Redesigning a nanobody against a thioredoxin-like fold domain

The target was a thioredoxin-like fold domain-containing protein from Ligilactobacillus, and the binder was a nanobody.

Target sequence: MDKKNNLKLLLGISGLTAVAAMGWEHYRNHYNLDNHLSFAEKSIIFWQRKVYDQKIKFFIRLKAHNWNELLQNRDHFFVYIGTRNNSQCLSFAPRLSYAAQQAGTNVYYLDTTKEATNPILRHLLEDLQVKNPPALLCVDHGRIIRYDFDEKITDFINAHQN

Starting nanobody, the first baseline: QVQLVESGGGLVQAGGSLRLSCAASGRTSSIYIMGWFRQAQGKEREFVATISTSSSDTYYTNSVKGRFTISRDDATNTVYLQMNSLKPEDTAIYYCAAYVPLPGYEDFPFFVYLYWGQGTQVTVSS

Modelled complex:
């Protein structure tokens, strides 16, 4: 176990709990690993964002100002709320994209990247009670059902698919 | 397992050029990203350039943009670093790196292993 050239991301039992969102600092501190991985962080995040951008192409883009029109036109839909600038979103959205494709389910994507400069988006997020992305909602006849991150994404989709 | 072997290091005068090579062997089909890092004496290892094995997209650290070019030969699983307009500040051990997704994450490679070569010395004299 002394070979630094093949450092592994340790996924012990706690690795079932958002290791994807852990980031390099928690990983290094928990396992007392070589700090060489901290110098790779920018490169790793860059490539994670490339994957995110590719996988969200399977979602249906939704702008905040079209929310009410969507509610009037659809009785039931899933919406992912997130941004490429959040590490938990970088982990979550690719997994959601895969699960949605396997289930044959469309997911709308409300991109929160410009929340700070978009009052309509900010107001909508308050109305939806979404403070910290990522969020996954099922909207069913105006009722909001929230994905619990302790649950498997596939279980949530299958339970609330119309 | 992935093994990485660097070559092409050496001594060069400022303003000169040098081309590094890194040949990958073993489970090379699992490699997601390849690239170069460097470590000057007494300093932390730093990112230099990386390239995607699927899209050929590249990413460079700011201090080498316009001077260094990373490229890849898919047929031989070899990446190259063409270093032009070399400066004394580029003096370092250059390490090849390969990013390999953890098992089960090949479709969404958020978690990766980093494999390293043994390094090749580049020395740029004034």

Everything reported here, structures and outcomes alike, came from computational prediction; nothing was measured at the bench.

The first variant carried T58F + Y113E + L114I, and the mutations were predicted to be harmless together, neither helping nor hurting noticeably. Position 58 is in CDR2, and both Thr58 and Phe58 made only light contact with target Phe46 and Trp47. In CDR3, residue 113 had no lasting contact before or after, while residue 114 stayed loosely near target Ala40 and Ile44. The pose shifted, and the binder's Thr50 gained a hydrogen bond to target Ser43. The near-tie probably reflects how little these three side chains contributed to begin with. The baseline stayed as it was.

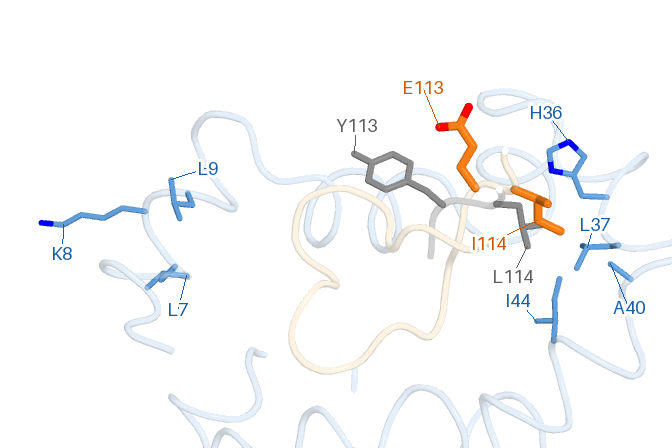
Close-up of L114I and Y113E near target Leu7, Lys8, Leu9, His36, Leu37, Ala40 and Ile44, with the old side chains in gray, the new ones in orange and the target in blue. Throughout, dashed lines are the polar contacts of just the one model drawn; the description keeps to bonds found in a majority of the models.

Next came D57V + D107V, and the modelled interface deteriorated sharply. Asp57, in CDR2, had packed on target Trp47 and formed a salt bridge with target Lys50. Asp107, in CDR3, had only brushed target Lys55. The model no longer placed the variant with confidence. Valine has no charge, so losing the partner for Lys50 is a likely contributor, though the pair of mutations can't be separated. The baseline was kept.

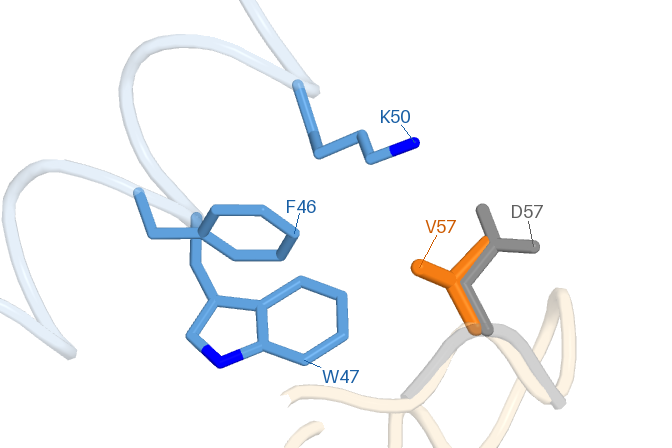
Close-up of D57V, the variant laid onto the earlier design's pose, with target Phe46, Trp47 and Lys50.

F111Y + Y115M followed, and predicted affinity decreased by a wide margin. Both residues are in CDR3. Phe111 had grazed target Val19, and Tyr115 had no steady partner on the target. With so little contact on record, the size of the drop is not explained by what these side chains touched, and either mutation could have caused it. The variant was dropped.

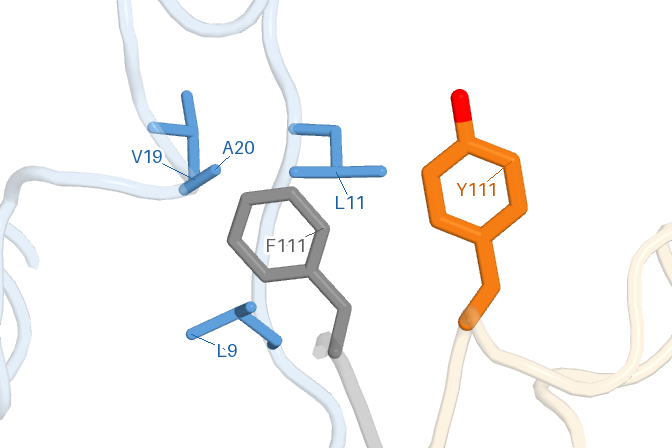
Close-up of F111Y, the variant laid onto the earlier design's pose, with target Leu9, Leu11, Val19 and Ala20.

The same CDR3 position was then changed alone, with F111V, and this single mutation was predicted to be very harmful. Phe111 had only that glancing contact with target Val19, yet replacing it left the model without a dependable pose. Valine is also hydrophobic, but smaller and not aromatic, so the baseline may have needed the bulk of phenylalanine here. The starting design remained the baseline.

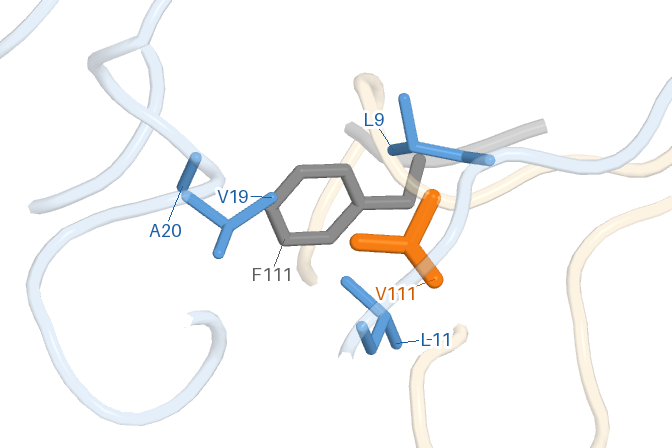
Close-up of F111V, the variant laid onto the earlier design's pose, with target Leu9, Leu11, Val19 and Ala20.

D107Y + F111P + L114I, all in CDR3, was predicted to weaken binding severely. In the baseline, Asp107 sat lightly against target Lys55, Phe111 against Val19, and Leu114 against Ala40 and Ile44. None of these was a strong contact, and no trustworthy arrangement of the variant emerged to show what replaced them. L114I had already appeared in a variant that held level, so it is a less likely culprit, but the three were not tested apart. The baseline did not change.

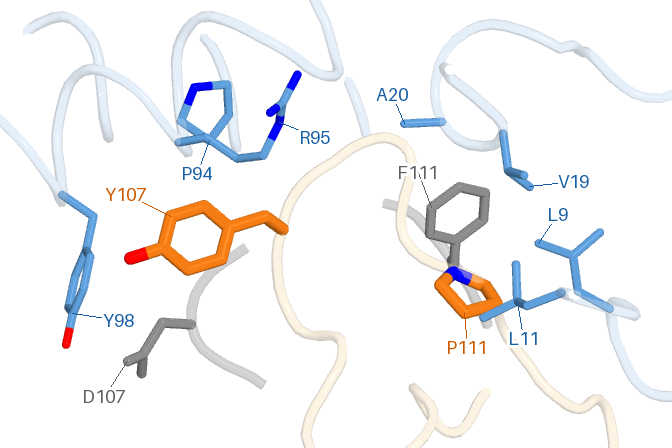
Close-up of D107Y and F111P, the variant laid onto the earlier design's pose, with target Leu9, Leu11, Val19, Ala20, Pro94, Arg95 and Tyr98.

The variant with Y59S + L114V had a much weaker modelled interaction. Tyr59, in CDR2, had packed on target Ser43, Phe46 and Trp47, while Leu114 in CDR3 made light contact with Ala40 and Ile44. Serine is small and has no aromatic ring, so it could not have filled Tyr59's place against Phe46 and Trp47; that is a plausible reason, with L114V as a possible accomplice. The baseline carried on unchanged.

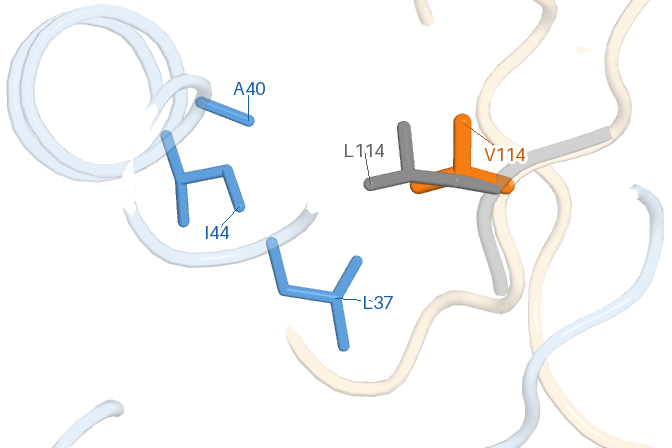
Close-up of L114V, the variant laid onto the earlier design's pose, with target Leu37, Ala40 and Ile44.

P109V + F110T + F111M altered three neighbours in CDR3, and the modelled interface became far worse. Pro109 had packed on target Val51. Phe110 had packed on target Gln48, Leu90 and Ser91, and its backbone had hydrogen-bonded to Gln48. Phe111 had grazed Val19. Threonine is smaller and more polar than phenylalanine, so lost packing at position 110 probably played a part, but the trio has to share the blame. This variant was set aside.

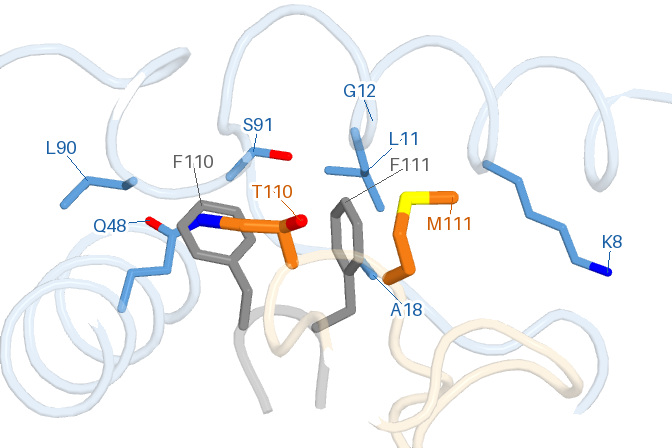
Close-up of F110T and F111M, with target Lys8, Leu11, Gly12, Ala18, Gln48, Leu90 and Ser91.

Y99S + L114D, again in CDR3, was predicted to be strongly harmful. Tyr99 had made a hydrogen bond to target Ser43, and Leu114 had lightly touched Ala40 and Ile44. Serine keeps a hydroxyl but is much shorter, and aspartate puts a charge beside two hydrophobic target residues. The second change looks an especially poor chemical match, although the data do not say which mutation did the damage. The baseline held.

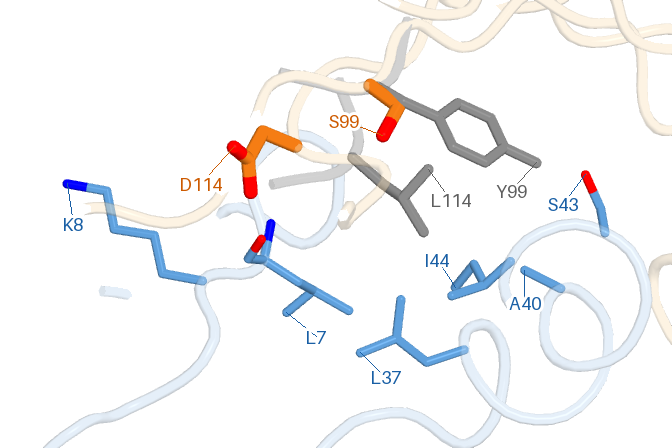
Close-up of L114D and Y99S, the variant laid onto the earlier design's pose, with target Leu7, Lys8, Leu37, Ala40, Ser43 and Ile44.

With Y59F + F108M + V112T, predicted affinity decreased greatly. Tyr59 of CDR2 had packed on target Ser43, Phe46 and Trp47. Phe108 of CDR3 had packed on Pro94 and Arg95, and Val112 had no steady contact. Methionine is hydrophobic but lacks the flat aromatic ring of phenylalanine, which may have cost something against Pro94 and Arg95. Three mutations at once leave the cause open, and the baseline stayed in place.

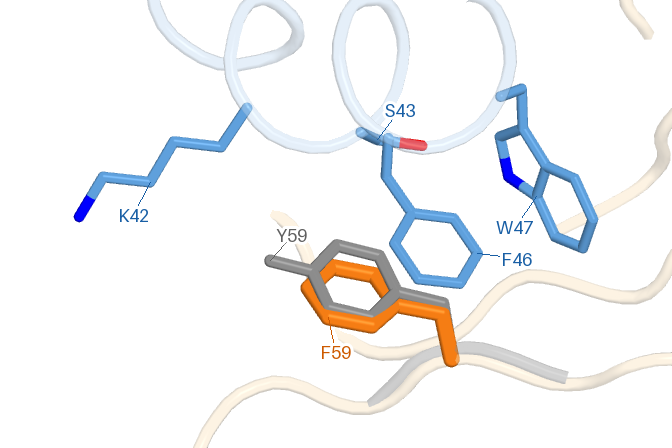
Close-up of Y59F, the variant laid onto the earlier design's pose, with target Lys42, Ser43, Phe46 and Trp47.

F110Y was tested by itself in CDR3, and it was predicted to weaken binding dramatically. Phe110 had packed on target Gln48, Leu90 and Ser91, with a backbone hydrogen bond to Gln48. Tyrosine keeps the aromatic ring and adds one hydroxyl. Since that is the only difference, the extra polar group was probably unwelcome where the phenylalanine had been packed. The baseline was retained.

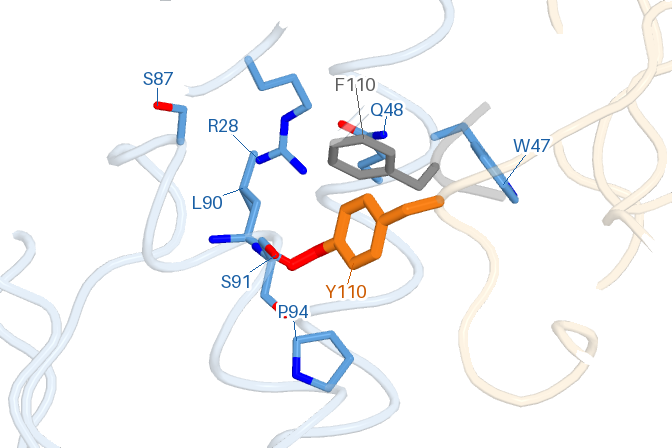
Close-up of F110Y, with target Arg28, Trp47, Gln48, Ser87, Leu90, Ser91 and Pro94.

Y113D, another single CDR3 mutation, made the modelled interface much worse. Tyr113 had no steady contact with the target, so the contacts do not account for the result. Nor does negative charge alone offer an easy answer, because glutamate at this position had been part of the first, neutral variant. The mutation was not carried forward.

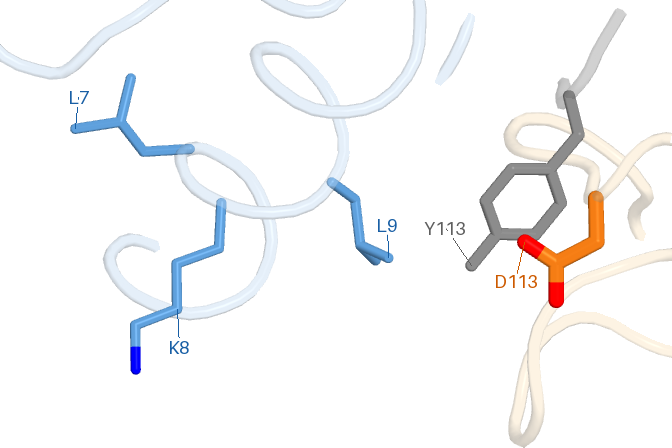
Close-up of Y113D, with target Leu7, Lys8 and Leu9.

The variant with Y32V + D57Y was also predicted to bind far less well. Tyr32, in CDR1, had packed on target Trp47, and its side chain had hydrogen-bonded to that residue's backbone. Asp57, in CDR2, had packed on Trp47 and paired with Lys50. Valine cannot make the hydrogen bond and tyrosine cannot replace the salt bridge, so either loss might have mattered. The baseline still stood.

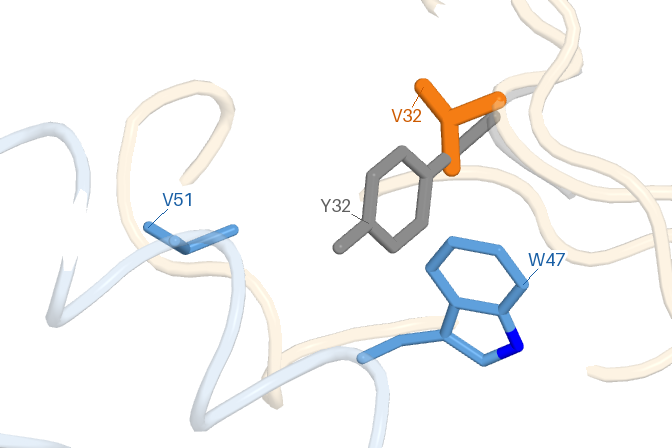
Close-up of Y32V, the variant laid onto the earlier design's pose, with target Trp47 and Val51.

Y59F then came back alone, and the single mutation was predicted to be very harmful. Tyr59 had packed on target Ser43, Phe46 and Trp47, and phenylalanine differs from it only by lacking the hydroxyl. That points to the hydroxyl as important, yet the model had shown no hydrogen bond from Tyr59 to the target, so its role remains unclear. The starting design was still the baseline.

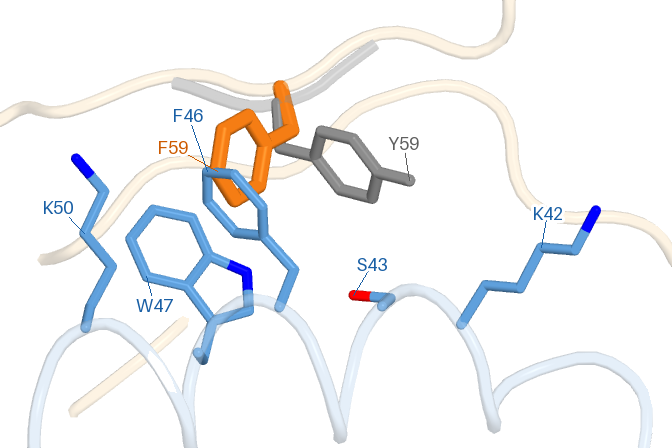
Close-up of Y59F, the variant laid onto the earlier design's pose, with target Lys42, Ser43, Phe46, Trp47 and Lys50.

I33V + T58F came next, and the modelled interaction got stronger, by a clear margin. In CDR1, residue 33 packed on target Trp47 both as isoleucine and as valine. In CDR2, Phe58 touched Phe46 and Trp47 as lightly as Thr58 had. As the pose shifted, Thr50 gained a hydrogen bond to target Ser43 and Asp57 packed on Lys50, while Tyr32 lost its hydrogen bond to the Trp47 backbone. The slimmer valine may have eased the fit against Trp47, but the two mutations were not separated. Both were carried forward, making this variant the new baseline.

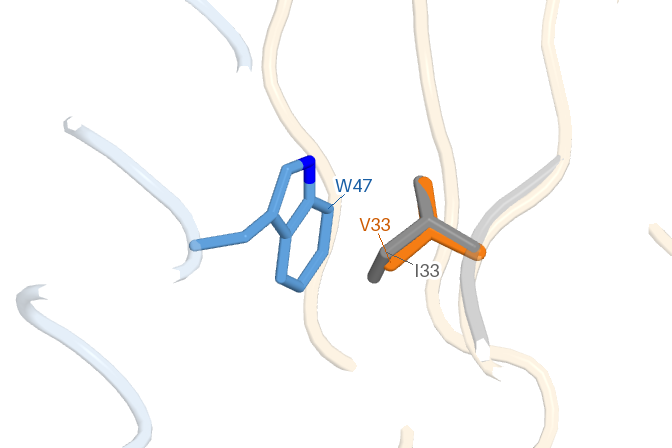
Close-up of I33V, the old binder laid onto the new pose, with target Trp47.

On that baseline, S54K + D107Y + Y113E was predicted to strengthen binding, again clearly. Residue 54 in CDR2 and residue 113 in CDR3 had no steady target contact before or after. At position 107 in CDR3, the aspartate's backbone hydrogen bond to target Lys55 gave way to tyrosine packing on Tyr98. The pose moved as well: Phe110 and Phe111 now packed on target Trp24, and Leu114 on Leu37. New aromatic contact at Tyr98 is one reasonable explanation, though credit belongs to the set. All three mutations were kept, and the baseline was updated.

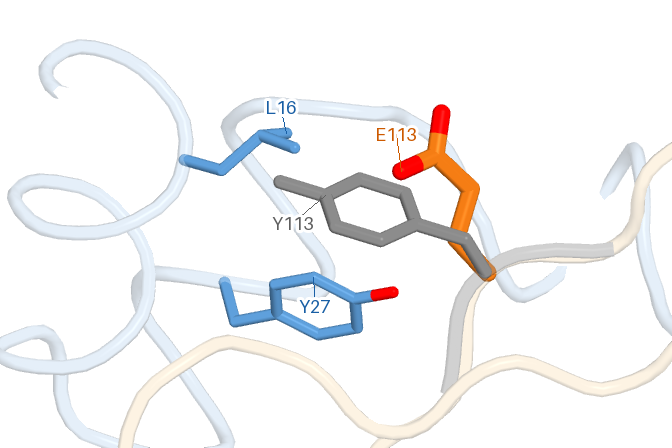
Close-up of Y113E, the old binder laid onto the new pose, with target Leu16 and Tyr27.

F111P was now tried alone in CDR3, and predicted affinity increased clearly. Phe111 had packed on target Trp24 and Tyr27; Pro111 packed on Ile13 instead. The shift cost Leu102 its packing on Tyr27, and Phe110 its packing on Trp24 and its backbone hydrogen bond to Gln48. In return, Tyr107 packed on Lys55, hydrogen-bonded to it through the backbone, and formed a further hydrogen bond to Gln101. The gains around Tyr107 probably outweighed the losses. The same proline had been part of a failed variant on the starting design, so its value seems to depend on context. It joined the baseline.

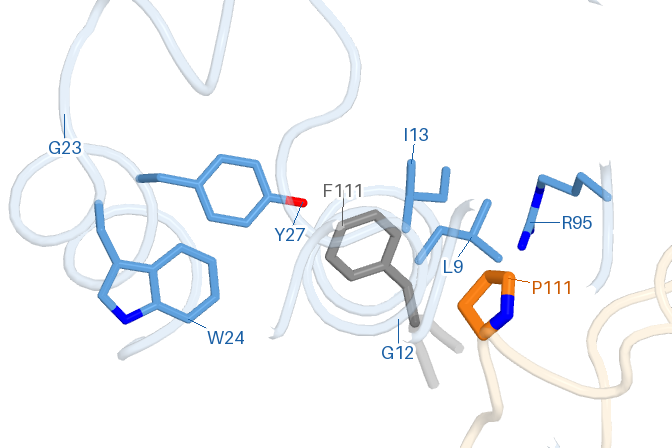
Close-up of F111P, with target Leu9, Gly12, Ile13, Gly23, Trp24, Tyr27 and Arg95.

F58I + E113D was then predicted to be severely harmful. Phe58, in CDR2, had lightly touched target Phe46 and Trp47, and Glu113, in CDR3, had no steady contact. Isoleucine gives up the aromatic ring, while aspartate keeps the charge on a shorter side chain. The recorded contacts are too slight to explain so large a fall. The baseline was unchanged.

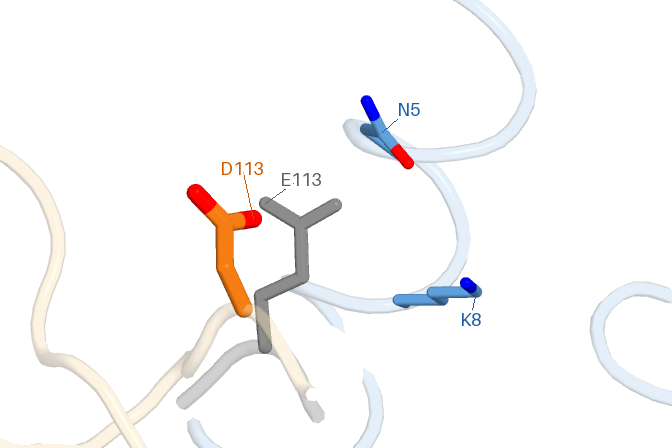
Close-up of E113D, the variant laid onto the earlier design's pose, with target Asn5 and Lys8.

V33P + T50S + F110L likewise made the modelled interface deteriorate badly. Val33, in CDR1, had packed on target Trp47. Thr50, in CDR2, had packed on Trp47 and hydrogen-bonded to Ser43 and Trp47. Phe110, in CDR3, had packed on Ile44, Trp47, Gln48 and Val51, with a backbone hydrogen bond to Arg95. Leucine is hydrophobic but not aromatic, so weaker packing at position 110 may have contributed, alongside the other two mutations. The variant was not adopted.

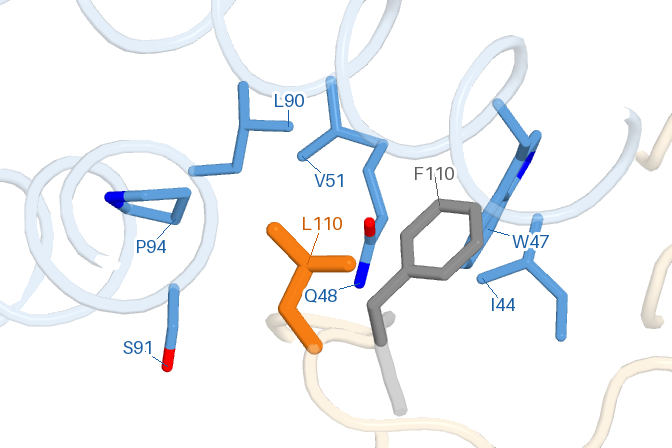
Close-up of F110L, with target Ile44, Trp47, Gln48, Val51, Leu90, Ser91 and Pro94.

The overall best was therefore the F111P variant, which carried I33V + S54K + T58F + D107Y + F111P + Y113E relative to the start and was predicted to be far better than it.

Final nanobody: QVQLVESGGGLVQAGGSLRLSCAASGRTSSIYVMGWFRQAQGKEREFVATISTKSSDFYYTNSVKGRFTISRDDATNTVYLQMNSLKPEDTAIYYCAAYVPLPGYEYFPFPVELYWGQGTQVTVSS

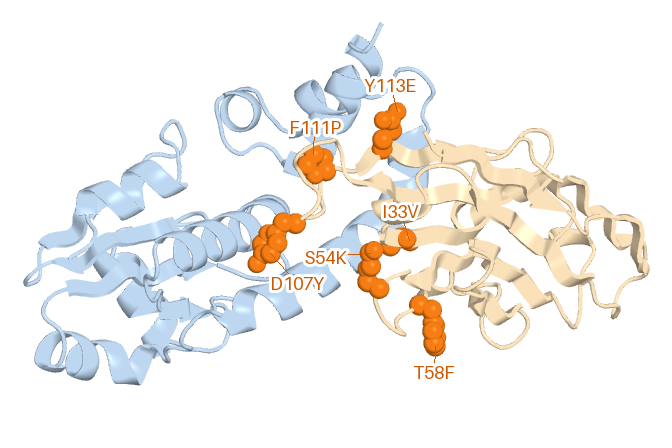
The whole final complex, with the target in pale blue, the binder in pale orange and the side chains that differ from the start as orange spheres.

What did this target want from a binder? The predictions favored a largely aromatic and hydrophobic surface against the target's helices, centred on Trp47, with a few well-placed polar contacts. In CDR1 and CDR2, they favored valine at 33 and threonine at 50, both against Trp47, and aspartate at 57 to pair with Lys50. Both variants that removed that aspartate fell sharply, though each carried a second mutation. Tyrosine at 59 had firmer support, since even phenylalanine alone was predicted to be harmful.

In CDR3, phenylalanine at 110 was the clearest requirement: tyrosine failed alone, and threonine and leucine failed in combinations. Phenylalanine at 108, against Pro94, Arg95 and Tyr98, and tyrosine at 99, bonded to Ser43, were best left alone, on less certain evidence. Tyrosine at 107 suited the final pose, where it reached Lys55, Tyr98 and Gln101, and proline at 111 helped once that surrounding sequence was in place. At 113, glutamate was tolerated where aspartate was not, for reasons the contacts do not show.

The framework residues Phe37, Glu44, Arg45, Phe47 and Trp116 lined Ser38, Phe39, Ala40 and Ser43 throughout; they were never varied, so keeping them is the cautious choice. The predictions advise against trimming the aromatic residues at 59 and 110, removing the charge at 57, or putting a charge at 114 beside Ala40 and Ile44. They also suggest retesting a failed mutation once the baseline has changed, as position 111 showed.